# Substitutions in an antibody Fv against a streptococcal protein

A tryptophan sits amid a run of loop residues in the target, with a lysine, an aspartate, a tyrosine and an arginine nearby in sequence. The target is a Streptococcus protein annotated as "Signal peptide", possibly represented here by one domain.

Target sequence: MQGYTVGTQAEVGAIICWTDPDSYGHVAYVTAVSVSGEIQVLESNYGDKQWIDNYRGWFDPTNSQTAGTVSYIYPTTY

Starting Fv: VH: EVKLVESGGGLVKPGGSLKLSCTASGISLSLNRASWVRQIPEKRLEWVASINLIGQTAYPDSVKGRFTISRDNVRNILYLQMSSLRSEDTALYYCARDANMSYWGQGTLVTVSS VL: DIVMTQAAFSNPVTLGTSASISCRSTKSVFTFYGDTRLYWYLQKPGQSPQLLIYQLSNRASGVPDRFSSSGSGTDFTLRISRVEAEDVGVYYCAQDDYGRWTFGGGTKLEIK

Modelled complex:
């Protein structure tokens, strides 16, 4: 299999995805993971500015204002 | 422990140039936004530059075109290149780290005077 | 451009009582997925600014729980319960608009 593995565990370097059948969804790049399951991410706003940043600091991605079910896309590793 | 140390301040004539440096330990430039903020003593703080993890930069109109923020991720050094300096640029210049400006150095003084 | 406005001095307070410091903005402060990018900093005499509150209501590491912050839209308040002598300094509100910061003019805490 080339490309990507999908899972439910946060890892640095993964793409977190919030998937909601009733919305556009959202993606972000995971930069840190804590032992308590919080993460830090880089993401863009989807508004009128395209600044990519760590807007949220540490947060729980499964208990946040971002709608949808959390999953992760892992980069190809061997 | 995070430690930020600014350097490179000094006296410079109007129209001159100066390059400030901020060395850091305990926090990585490759993982965190970095900013420069200046302050005339006992007056308000003024943000002057930001650089994010992917190298996007932002400046207020007061310094845009004259100041350039940059970084060396290998040496973990943040820079502020200042040119066309004016007397109103005289201030104590702080570097600040992460997206919340959680960490500040002690500042380096820039004086622009004839 | 967003302007952050603070009174230059707080109402004077007696040690051990509460103080409130107001901050107003000319536009709604940026909110990203429920996280309002409104900040409070304390600058004690002769020191660099230190972060007190990030993203509206979260206390920075080491900041006692007698500091709290609330507000929405354009109106924000920092509350300090049980004011101590060490709380003397200038309190700045600030906002982060996509890496572009604006600071209030600062409010000096006065103790009777």
């Amino acid at each position: 299999m080339q490309g990507y593995t999908v899972g439910t565990q946060a890892e640095v370097g993964a793409i977190i995805c919030w998937t909601d059948p009733d919305s556009y969804g959202h993606v972000a790049y995971v930069t840190a993971v804590s032992v308590s399951g919080e993460i830090q991410v880089l993401e863009s706003n989807y508004g009128d500015k395209q600044w990519i940043d760590n807007y949220r600091g540490w947060f729980d991605p499964t208990n946040s204002q971002t709608a949808g079910t959390v999953s992760y896309i892992y980069p190809t590793t061997y | 422990e995070v430690k930020l140390v600014e350097s490179g301040g000094g006296l410079v004539k109007p129209g001159g140039s100066l390059k400030l440096s901020c060395t850091a330990s305990g926090i990585s430039l490759s993982l965190n936004r970095a900013s420069w903020v200046r302050q005339i003593p006992e007056k308000r703080l003024e943000w002057v530059a930001s650089i994010n993890l992917i190298g996007q930069t932002a400046y207020p109109d007061s310094v845009k075109g004259r100041f350039t923020i940059s970084r060396d991720n290998v040496r973990n050094i943040l820079y502020l290149q200042m040119s066309s300096l004016r007397s109103e640029d005289t201030a104590l210049y702080y570097c600040a780290r992460d997206a919340n400006m959680s960490y500040w150095g002690q500042g380096t003084l820039v004086t622009v005077s004839s | 451009d967003i302007v952050m406005t603070q009174a230059a001095f707080s109402n004077p307070v007696t040690l051990g009582t509460s103080a409130s410091i107001s901050c107003r903005s000319t536009k709604s402060v940026f909110t990203f997925y429920g996280d309002t990018r409104l900040y409070w900093y304390l600058q004690k005499p002769g020191q660099s600014p230190q972060l007190l509150i990030y993203q509206l209501s979260n206390r920075a590491s080491g900041v006692p729980d007698r500091f709290s912050s609330s507000g929405s839209g354009t109106d924000f308040t920092l509350r300090i319960s049980r004011v101590e002598a060490e709380d003397v300094g200038v309190y700045y509100c600030a906002q982060d608009d996509y890496g572009r910061w604006t600071f209030g003019g600062g409010t000096k805490l006065e103790i009777k």

All structures and changes in binding came from computation, not from experiment. Numbering runs sequentially along each chain; binder residues are marked VH or VL, and unmarked residues belong to the target. Each variant was built on the best design so far, the incumbent, and compared with it. The starting Fv had no reliably modelled pose.

## 1. VH Leu53Phe + VH Gln56Leu + VL Phe32Gly

Predicted affinity was essentially unchanged. CDR-H2 gained an aromatic ring and lost an amide, while CDR-L1 lost a ring. Neither design could be placed reliably on the target, so contacts offered no explanation. The starting Fv remained the incumbent.

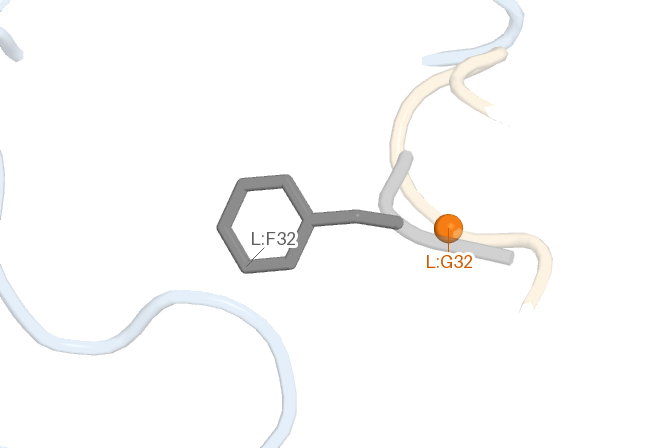
VL Phe32Gly is shown with the old binder laid onto the new pose, the old side chain gray and the new orange; target residues, blue elsewhere, are too distant to appear. These views use one predicted model apiece and draw its polar contacts as dashes; only those that persist from model to model count as bonds in the text.

## 2. VL Tyr33Phe + VL Tyr98Leu

This pair made little difference to predicted affinity and was not kept. A pose did emerge: VL Phe33 in CDR-L1 lay against His26, Arg56, Gln65 and Thr66, and VL Leu98 in CDR-L3 met Asn45, Lys49, Trp51 and Tyr55. A better-defined pose thus did not guarantee a predicted gain.

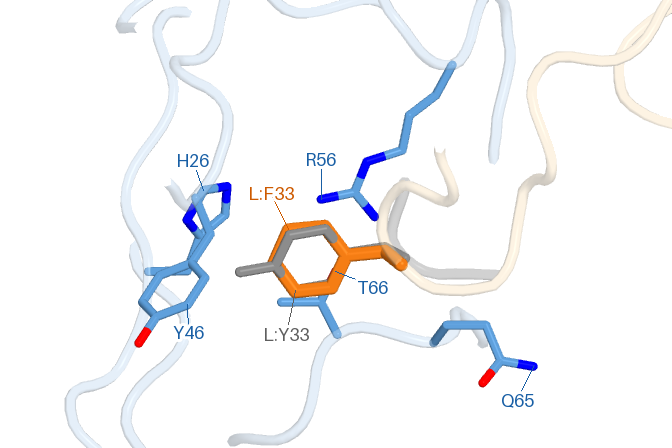
VL Tyr33Phe is shown with target His26, Tyr46, Arg56, Gln65 and Thr66.

## 3. VH Ile54Ser + VL Tyr33Gly + VL Gln55Leu

Predicted affinity fell, and the variant was dropped. Stripping bulky side chains from CDR-H2 and CDR-L1 may have removed useful packing surface, but there was no dependable pose to confirm this or to exclude the CDR-L2 substitution.

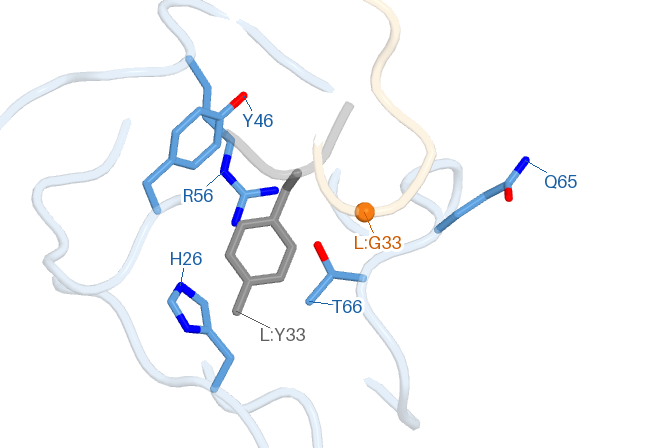
VL Tyr33Gly appears beside target His26, Tyr46, Arg56, Gln65 and Thr66.

## 4. VH Arg33Thr + VH Leu53Ile + VL Arg37Gln

The variant was expected to bind about as well as the incumbent, which stayed. It adopted a defined pose, in which VH Thr33 in CDR-H1 hydrogen-bonded to Asp53, VH Ile53 touched Leu42, and VL Gln37 in CDR-L1 rested on Tyr55. These contacts did not explain the lack of progress.

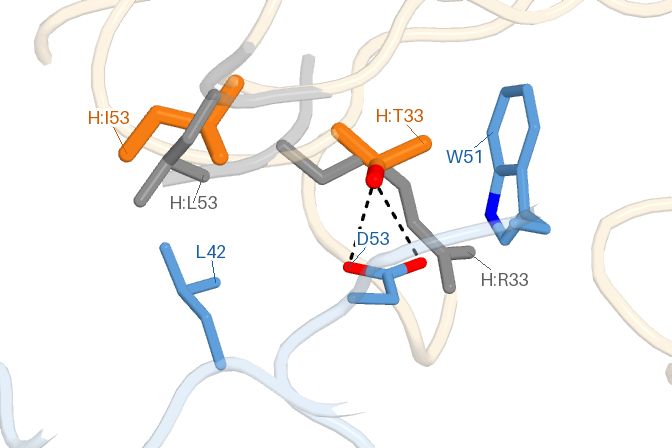
VH Leu53Ile + VH Arg33Thr is shown with target Leu42, Trp51 and Asp53.

## 5. VH Gln56Lys + VH Thr57Arg + VL Phe32Leu

Predicted affinity held level, and nothing was carried forward. Here too the Fv found a pose. Of the two new cationic residues in CDR-H2, VH Lys56 lay against Trp51 and VH Arg57 made no lasting contact, so neither found an acidic partner. VL Leu32 met Tyr46 and Gly47.

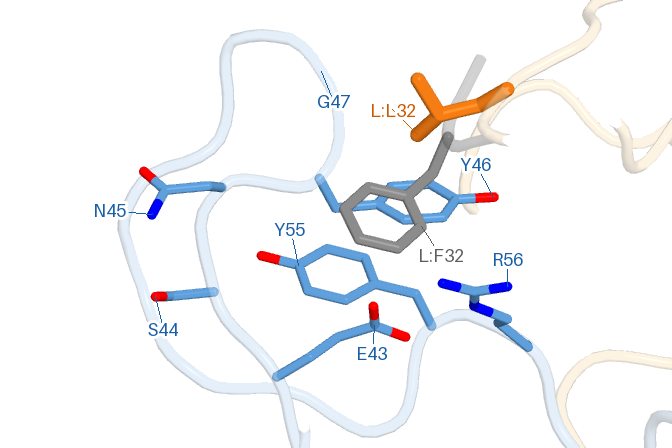
VL Phe32Leu is drawn among target residues including Asn45, Tyr46, Gly47 and Tyr55.

## 6. VH Leu53Val + VL Asp35Ile

These substitutions brought a predicted gain and became part of the incumbent. In the now defined pose, VH Val53 sat against Leu42 on a target strand, a compact aliphatic pairing, and VL Ile35 in CDR-L1 lay against Arg56. An aspartate might seem the natural partner for arginine, but arginine's methylene groups and flat face also accept nonpolar packing. Either substitution could have been responsible.

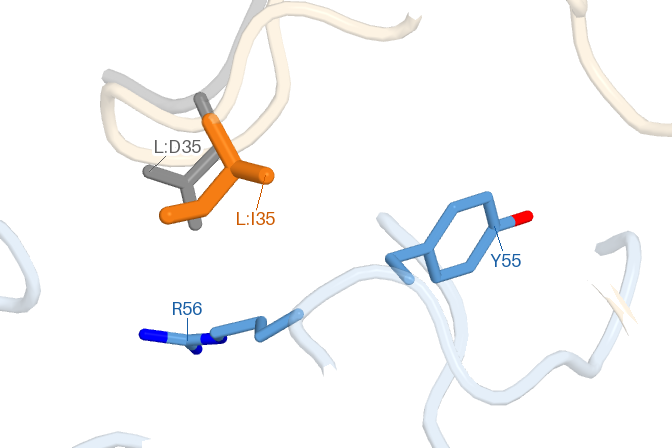
VL Asp35Ile is shown with target Tyr55 and Arg56.

## 7. VH Ser50Met + VH Val53Trp

Predicted affinity fell sharply, and the incumbent stood. VH Ser50 had contacted Trp51 and VH Val53 had contacted Leu42; with both enlarged, the Fv no longer docked reliably. Crowding between CDR-H2 and the target was a plausible cause.

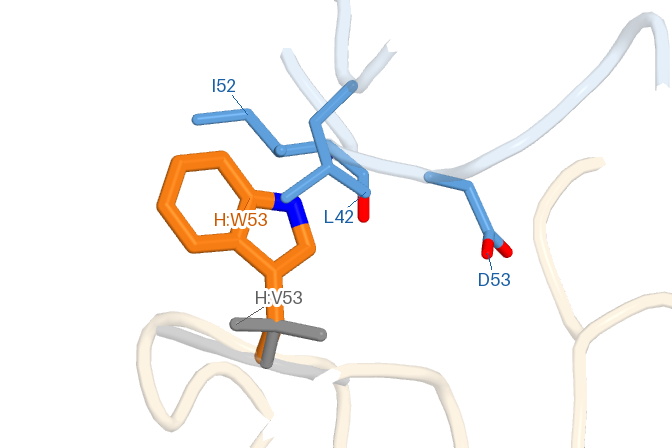
VH Val53Trp, laid onto the earlier design's pose, appears with target Leu42, Ile52 and Asp53.

## 8. VL Tyr33Ser + VL Gly99Tyr

The variant was expected to be a weaker binder and was set aside. VL Tyr33 had packed against His26, Arg56 and Thr66, whereas serine only grazed Arg56 and Gln65. VL Tyr99 brushed Lys49 and Trp51, adding little to the glycine's faint contact with Trp51.

The pose also moved. The backbones of VH Leu31 and VH Val53 gained hydrogen bonds to Asn54 and Asp53, respectively, but VH Ser50 and VH Asn52 left Trp51, and VH Asn52 lost its bond to the Ile52 backbone. The new contacts apparently did not compensate.

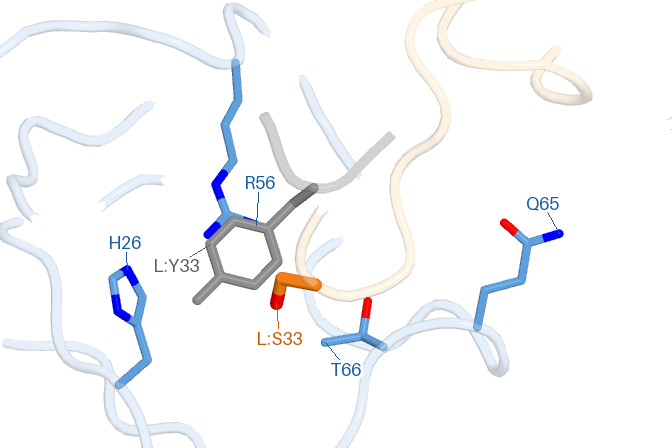
VL Tyr33Ser is shown with target His26, Arg56, Gln65 and Thr66.

## 9. VH Ala99Ile + VL Arg37Phe

Predicted affinity rose, and both substitutions were kept. In CDR-H3, VH Ala99 had scarcely reached Asp53 and Asn54, while the longer isoleucine packed against Asp53 and Tyr55. VL Phe37 stayed on Tyr55 but gave up the arginine's hydrogen bond to its backbone. A close approach between the like charges of VL Asp96 and target Asp53 also disappeared. Better nonpolar cover of Tyr55 and less repulsion may both have helped.

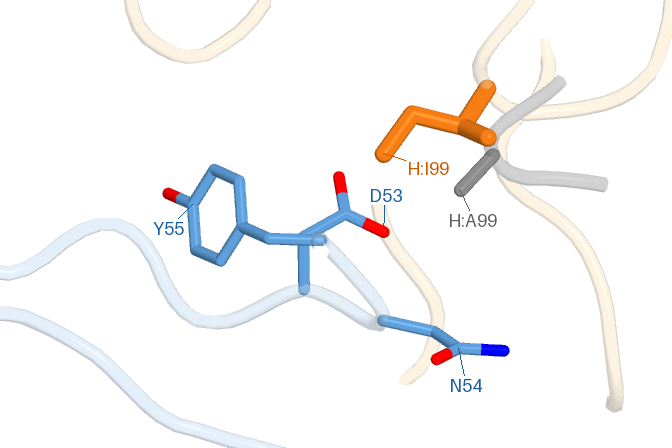
VH Ala99Ile appears with target Asp53, Asn54 and Tyr55.

## 10. VH Arg33Phe + VL Tyr33Gln

A large predicted loss ruled this pair out. VH Phe33 touched Trp51 and Asp53 but could not reproduce the arginine's salt bridge to Asp53. VL Gln33 kept Arg56 and Thr66, hydrogen-bonding to the latter, yet lost His26 and Gln65. Leaving a carboxylate beside a nonpolar ring and shrinking the CDR-L1 contact were both plausible costs.

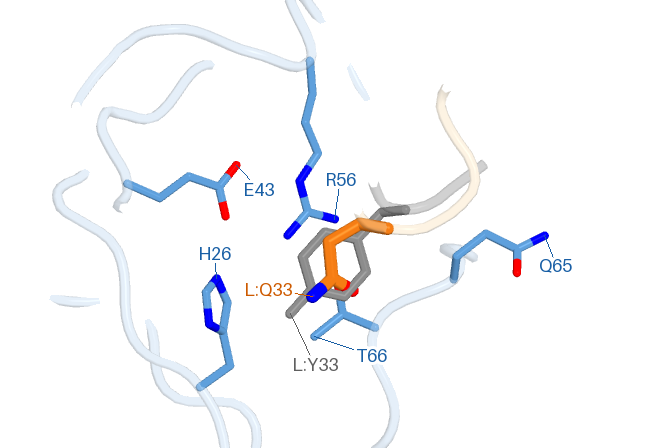
VL Tyr33Gln is shown with target His26, Glu43, Arg56, Gln65 and Thr66.

## 11. VL Phe37Gly + VL Tyr98Asp

Predicted affinity barely moved, and the incumbent was retained. VL Gly37 lost contact with Tyr55. VL Asp98 kept the tyrosine's hydrogen bond to Asn45 and added one to Tyr55, although its packing narrowed to Trp51. Nearby, VL Phe30 gained Asn45, and VL Phe32 exchanged Arg56 for Ser44. Either the gains offset the losses, or neither removed ring contributed much.

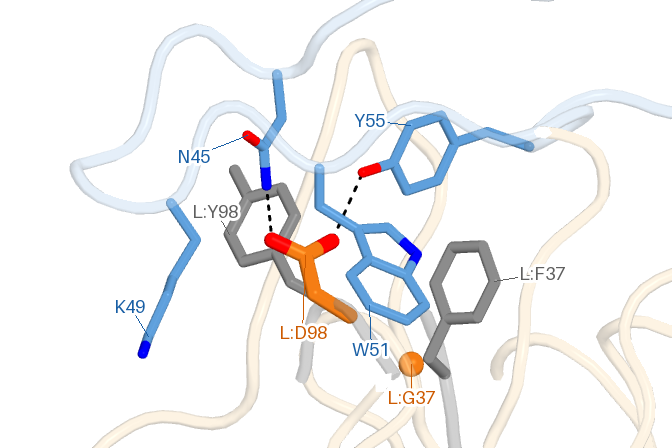
VL Tyr98Asp + VL Phe37Gly is drawn with target Asn45, Lys49, Trp51 and Tyr55.

## 12. VH Ser28Thr + VL Tyr33Trp + VL Tyr98Gly

This variant was expected to be a stronger binder and became the incumbent. VL Trp33 preserved the packing against His26, Arg56, Gln65 and Thr66 and added a hydrogen bond to Glu43, consistent with indole offering both a broad face and an NH donor. VL Gly98 gave up its predecessor's bond to Asn45 and most of its packing, and VH position 28 remained without a stable contact. The tryptophan was the likeliest contributor, though it was not tested alone.

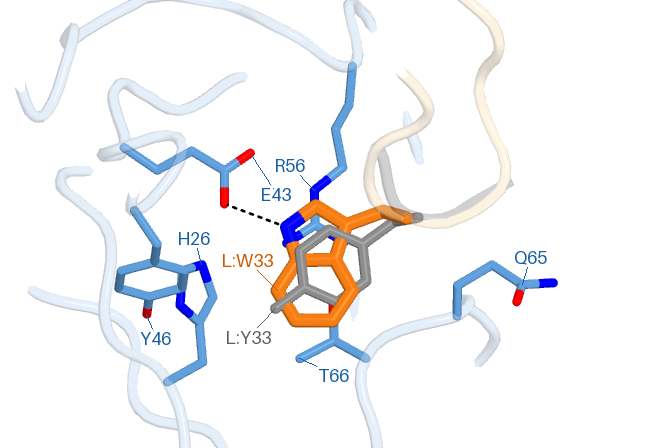
VL Tyr33Trp is shown with target His26, Glu43, Tyr46, Arg56, Gln65 and Thr66.

## 13. VH Asn32Asp + VL Gly34Ala + VL Trp101Arg

The result was a predicted gain, and all three substitutions were carried forward. The added methyl of VL Ala34 turned a glancing contact with Gln65 into packing. VL position 101 did not engage the target before or after, and VH Asp32 brought a negative charge near Asp53, which would ordinarily be unfavorable. The contacts explained this outcome only in part.

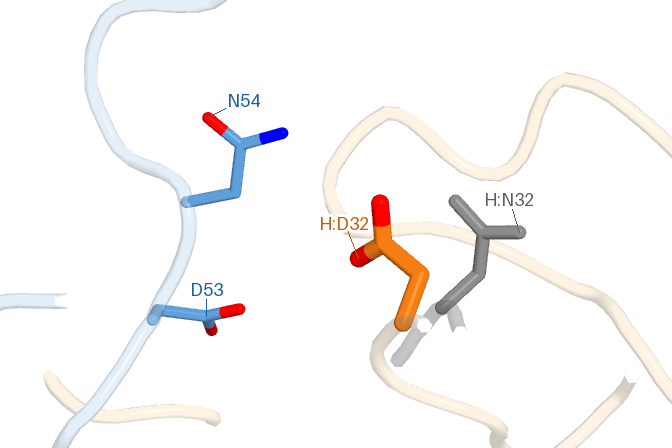
VH Asn32Asp appears beside target Asp53 and Asn54.

## 14. VH Asn52Leu + VL Phe30Trp + VL Trp33His

Predicted affinity fell steeply, and the variant was discarded. No reliable pose survived. Leucine lacked the amide with which VH Asn52 could bond to the Ile52 backbone, histidine offered less surface than VL Trp33, and VL Trp30 added bulk where phenylalanine had met Tyr55. Any of these could have disrupted the fit.

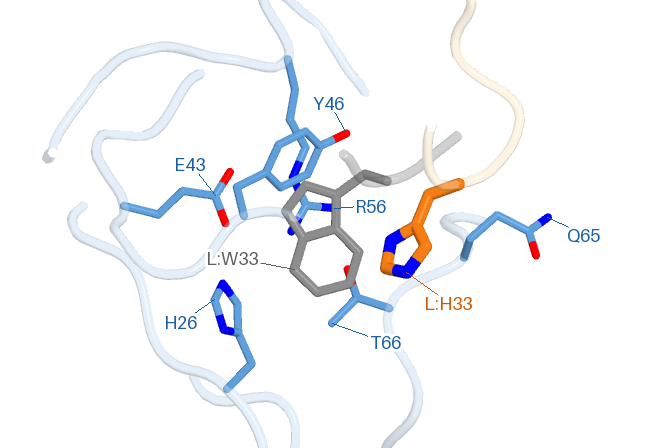
VL Trp33His is shown with target His26, Glu43, Tyr46, Arg56, Gln65 and Thr66.

## 15. VH Ser50Ala + VH Thr57Val

There was no clear predicted gain or loss, so the incumbent stayed. VH Ala50 packed against Trp51 as serine had, and VH Val57, like threonine, only skimmed it. Both substitutions removed a hydroxyl with little change in size, suggesting that neither hydroxyl was important.

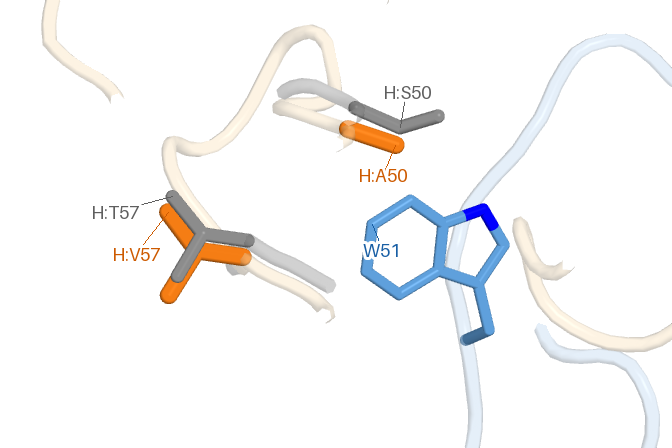
VH Ser50Ala + VH Thr57Val is drawn with target Trp51.

## 16. VH Asp32Glu + VH Asn52Tyr + VL Ile35Leu

The variant was expected to be a much weaker binder and was not adopted. Its placement on the target became uncertain. The substitutions at VH Asp32, near Asp53, and VL Ile35, against Arg56, were conservative. Suspicion therefore fell mainly on VH Tyr52, a large ring replacing a small amide that had touched Trp51 and bonded to the Ile52 backbone, although its effect was not isolated.

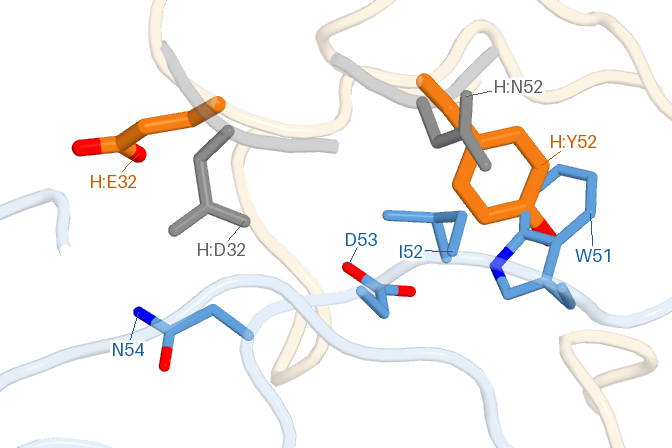
VH Asn52Tyr + VH Asp32Glu, laid onto the earlier design's pose, appears with target Trp51, Ile52, Asp53 and Asn54.

## 17. VH Gln56Met + VL Phe37Val

This pair produced a large predicted loss and was rejected. VH Gln56 had hydrogen-bonded to the backbone of Lys49, Gln50 and Ile52; methionine retained only the packing against Trp51. VL Val37 hardly reached Tyr55, and VL Trp33 lost its bond to Glu43.

Because glycine at VL position 37 had been tolerated in variant 11, the missing amide seemed the likelier cause. Replacing VH Gln56 had carried no evident cost in variants 1 and 5, perhaps because the starting Fv had no settled pose to lose.

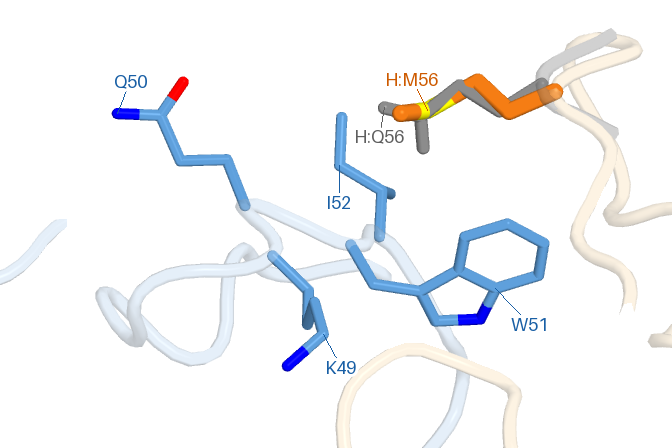
VH Gln56Met is shown with target Lys49, Gln50, Trp51 and Ile52.

## The resulting design

Variant 13 was the best design overall. It was expected to be a far stronger binder than the starting Fv, with an interface modelled at moderate confidence. It carried Ser28Thr + Asn32Asp + Leu53Val + Ala99Ile in VH, and Tyr33Trp + Gly34Ala + Asp35Ile + Arg37Phe + Tyr98Gly + Trp101Arg in VL.

Final Fv: VH: EVKLVESGGGLVKPGGSLKLSCTASGITLSLDRASWVRQIPEKRLEWVASINVIGQTAYPDSVKGRFTISRDNVRNILYLQMSSLRSEDTALYYCARDINMSYWGQGTLVTVSS VL: DIVMTQAAFSNPVTLGTSASISCRSTKSVFTFWAITFLYWYLQKPGQSPQLLIYQLSNRASGVPDRFSSSGSGTDFTLRISRVEAEDVGVYYCAQDDGGRRTFGGGTKLEIK

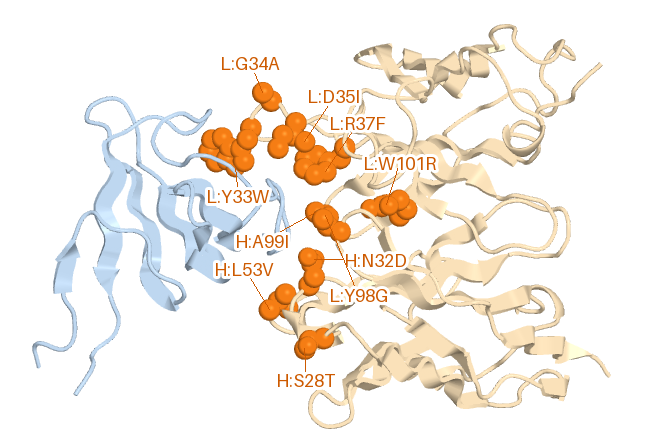
The whole final complex is shown with the target pale blue, the binder pale orange and side chains that differ from the start as orange spheres.

## What the predictions favored

Since substitutions always came in groups, these preferences were inferred. Around target Trp51, the predictions favored amides at VH Asn52 and VH Gln56 to bond with the loop backbone, a small residue at VH position 50, and compact VH Val53 against Leu42. VH Arg33 supplied the countercharge to Asp53, while VH Ile99 gave nonpolar cover to Tyr55.

In CDR-L1, they favored a large aromatic at VL position 33, preferably tryptophan, spanning His26, Arg56, Gln65 and Thr66 and bonding to Glu43. VL Ala34 and VL Ile35 added nonpolar packing beside it, and VL Phe30 and VL Phe32 lay against Tyr55. VL positions 37 and 98 appeared more permissive.

The predictions argued against shrinking VL position 33, placing bulky residues at VH positions 50 and 53 together, or exchanging the CDR-H2 amides or the salt-bridging VH Arg33 for hydrophobic side chains once the pose was established.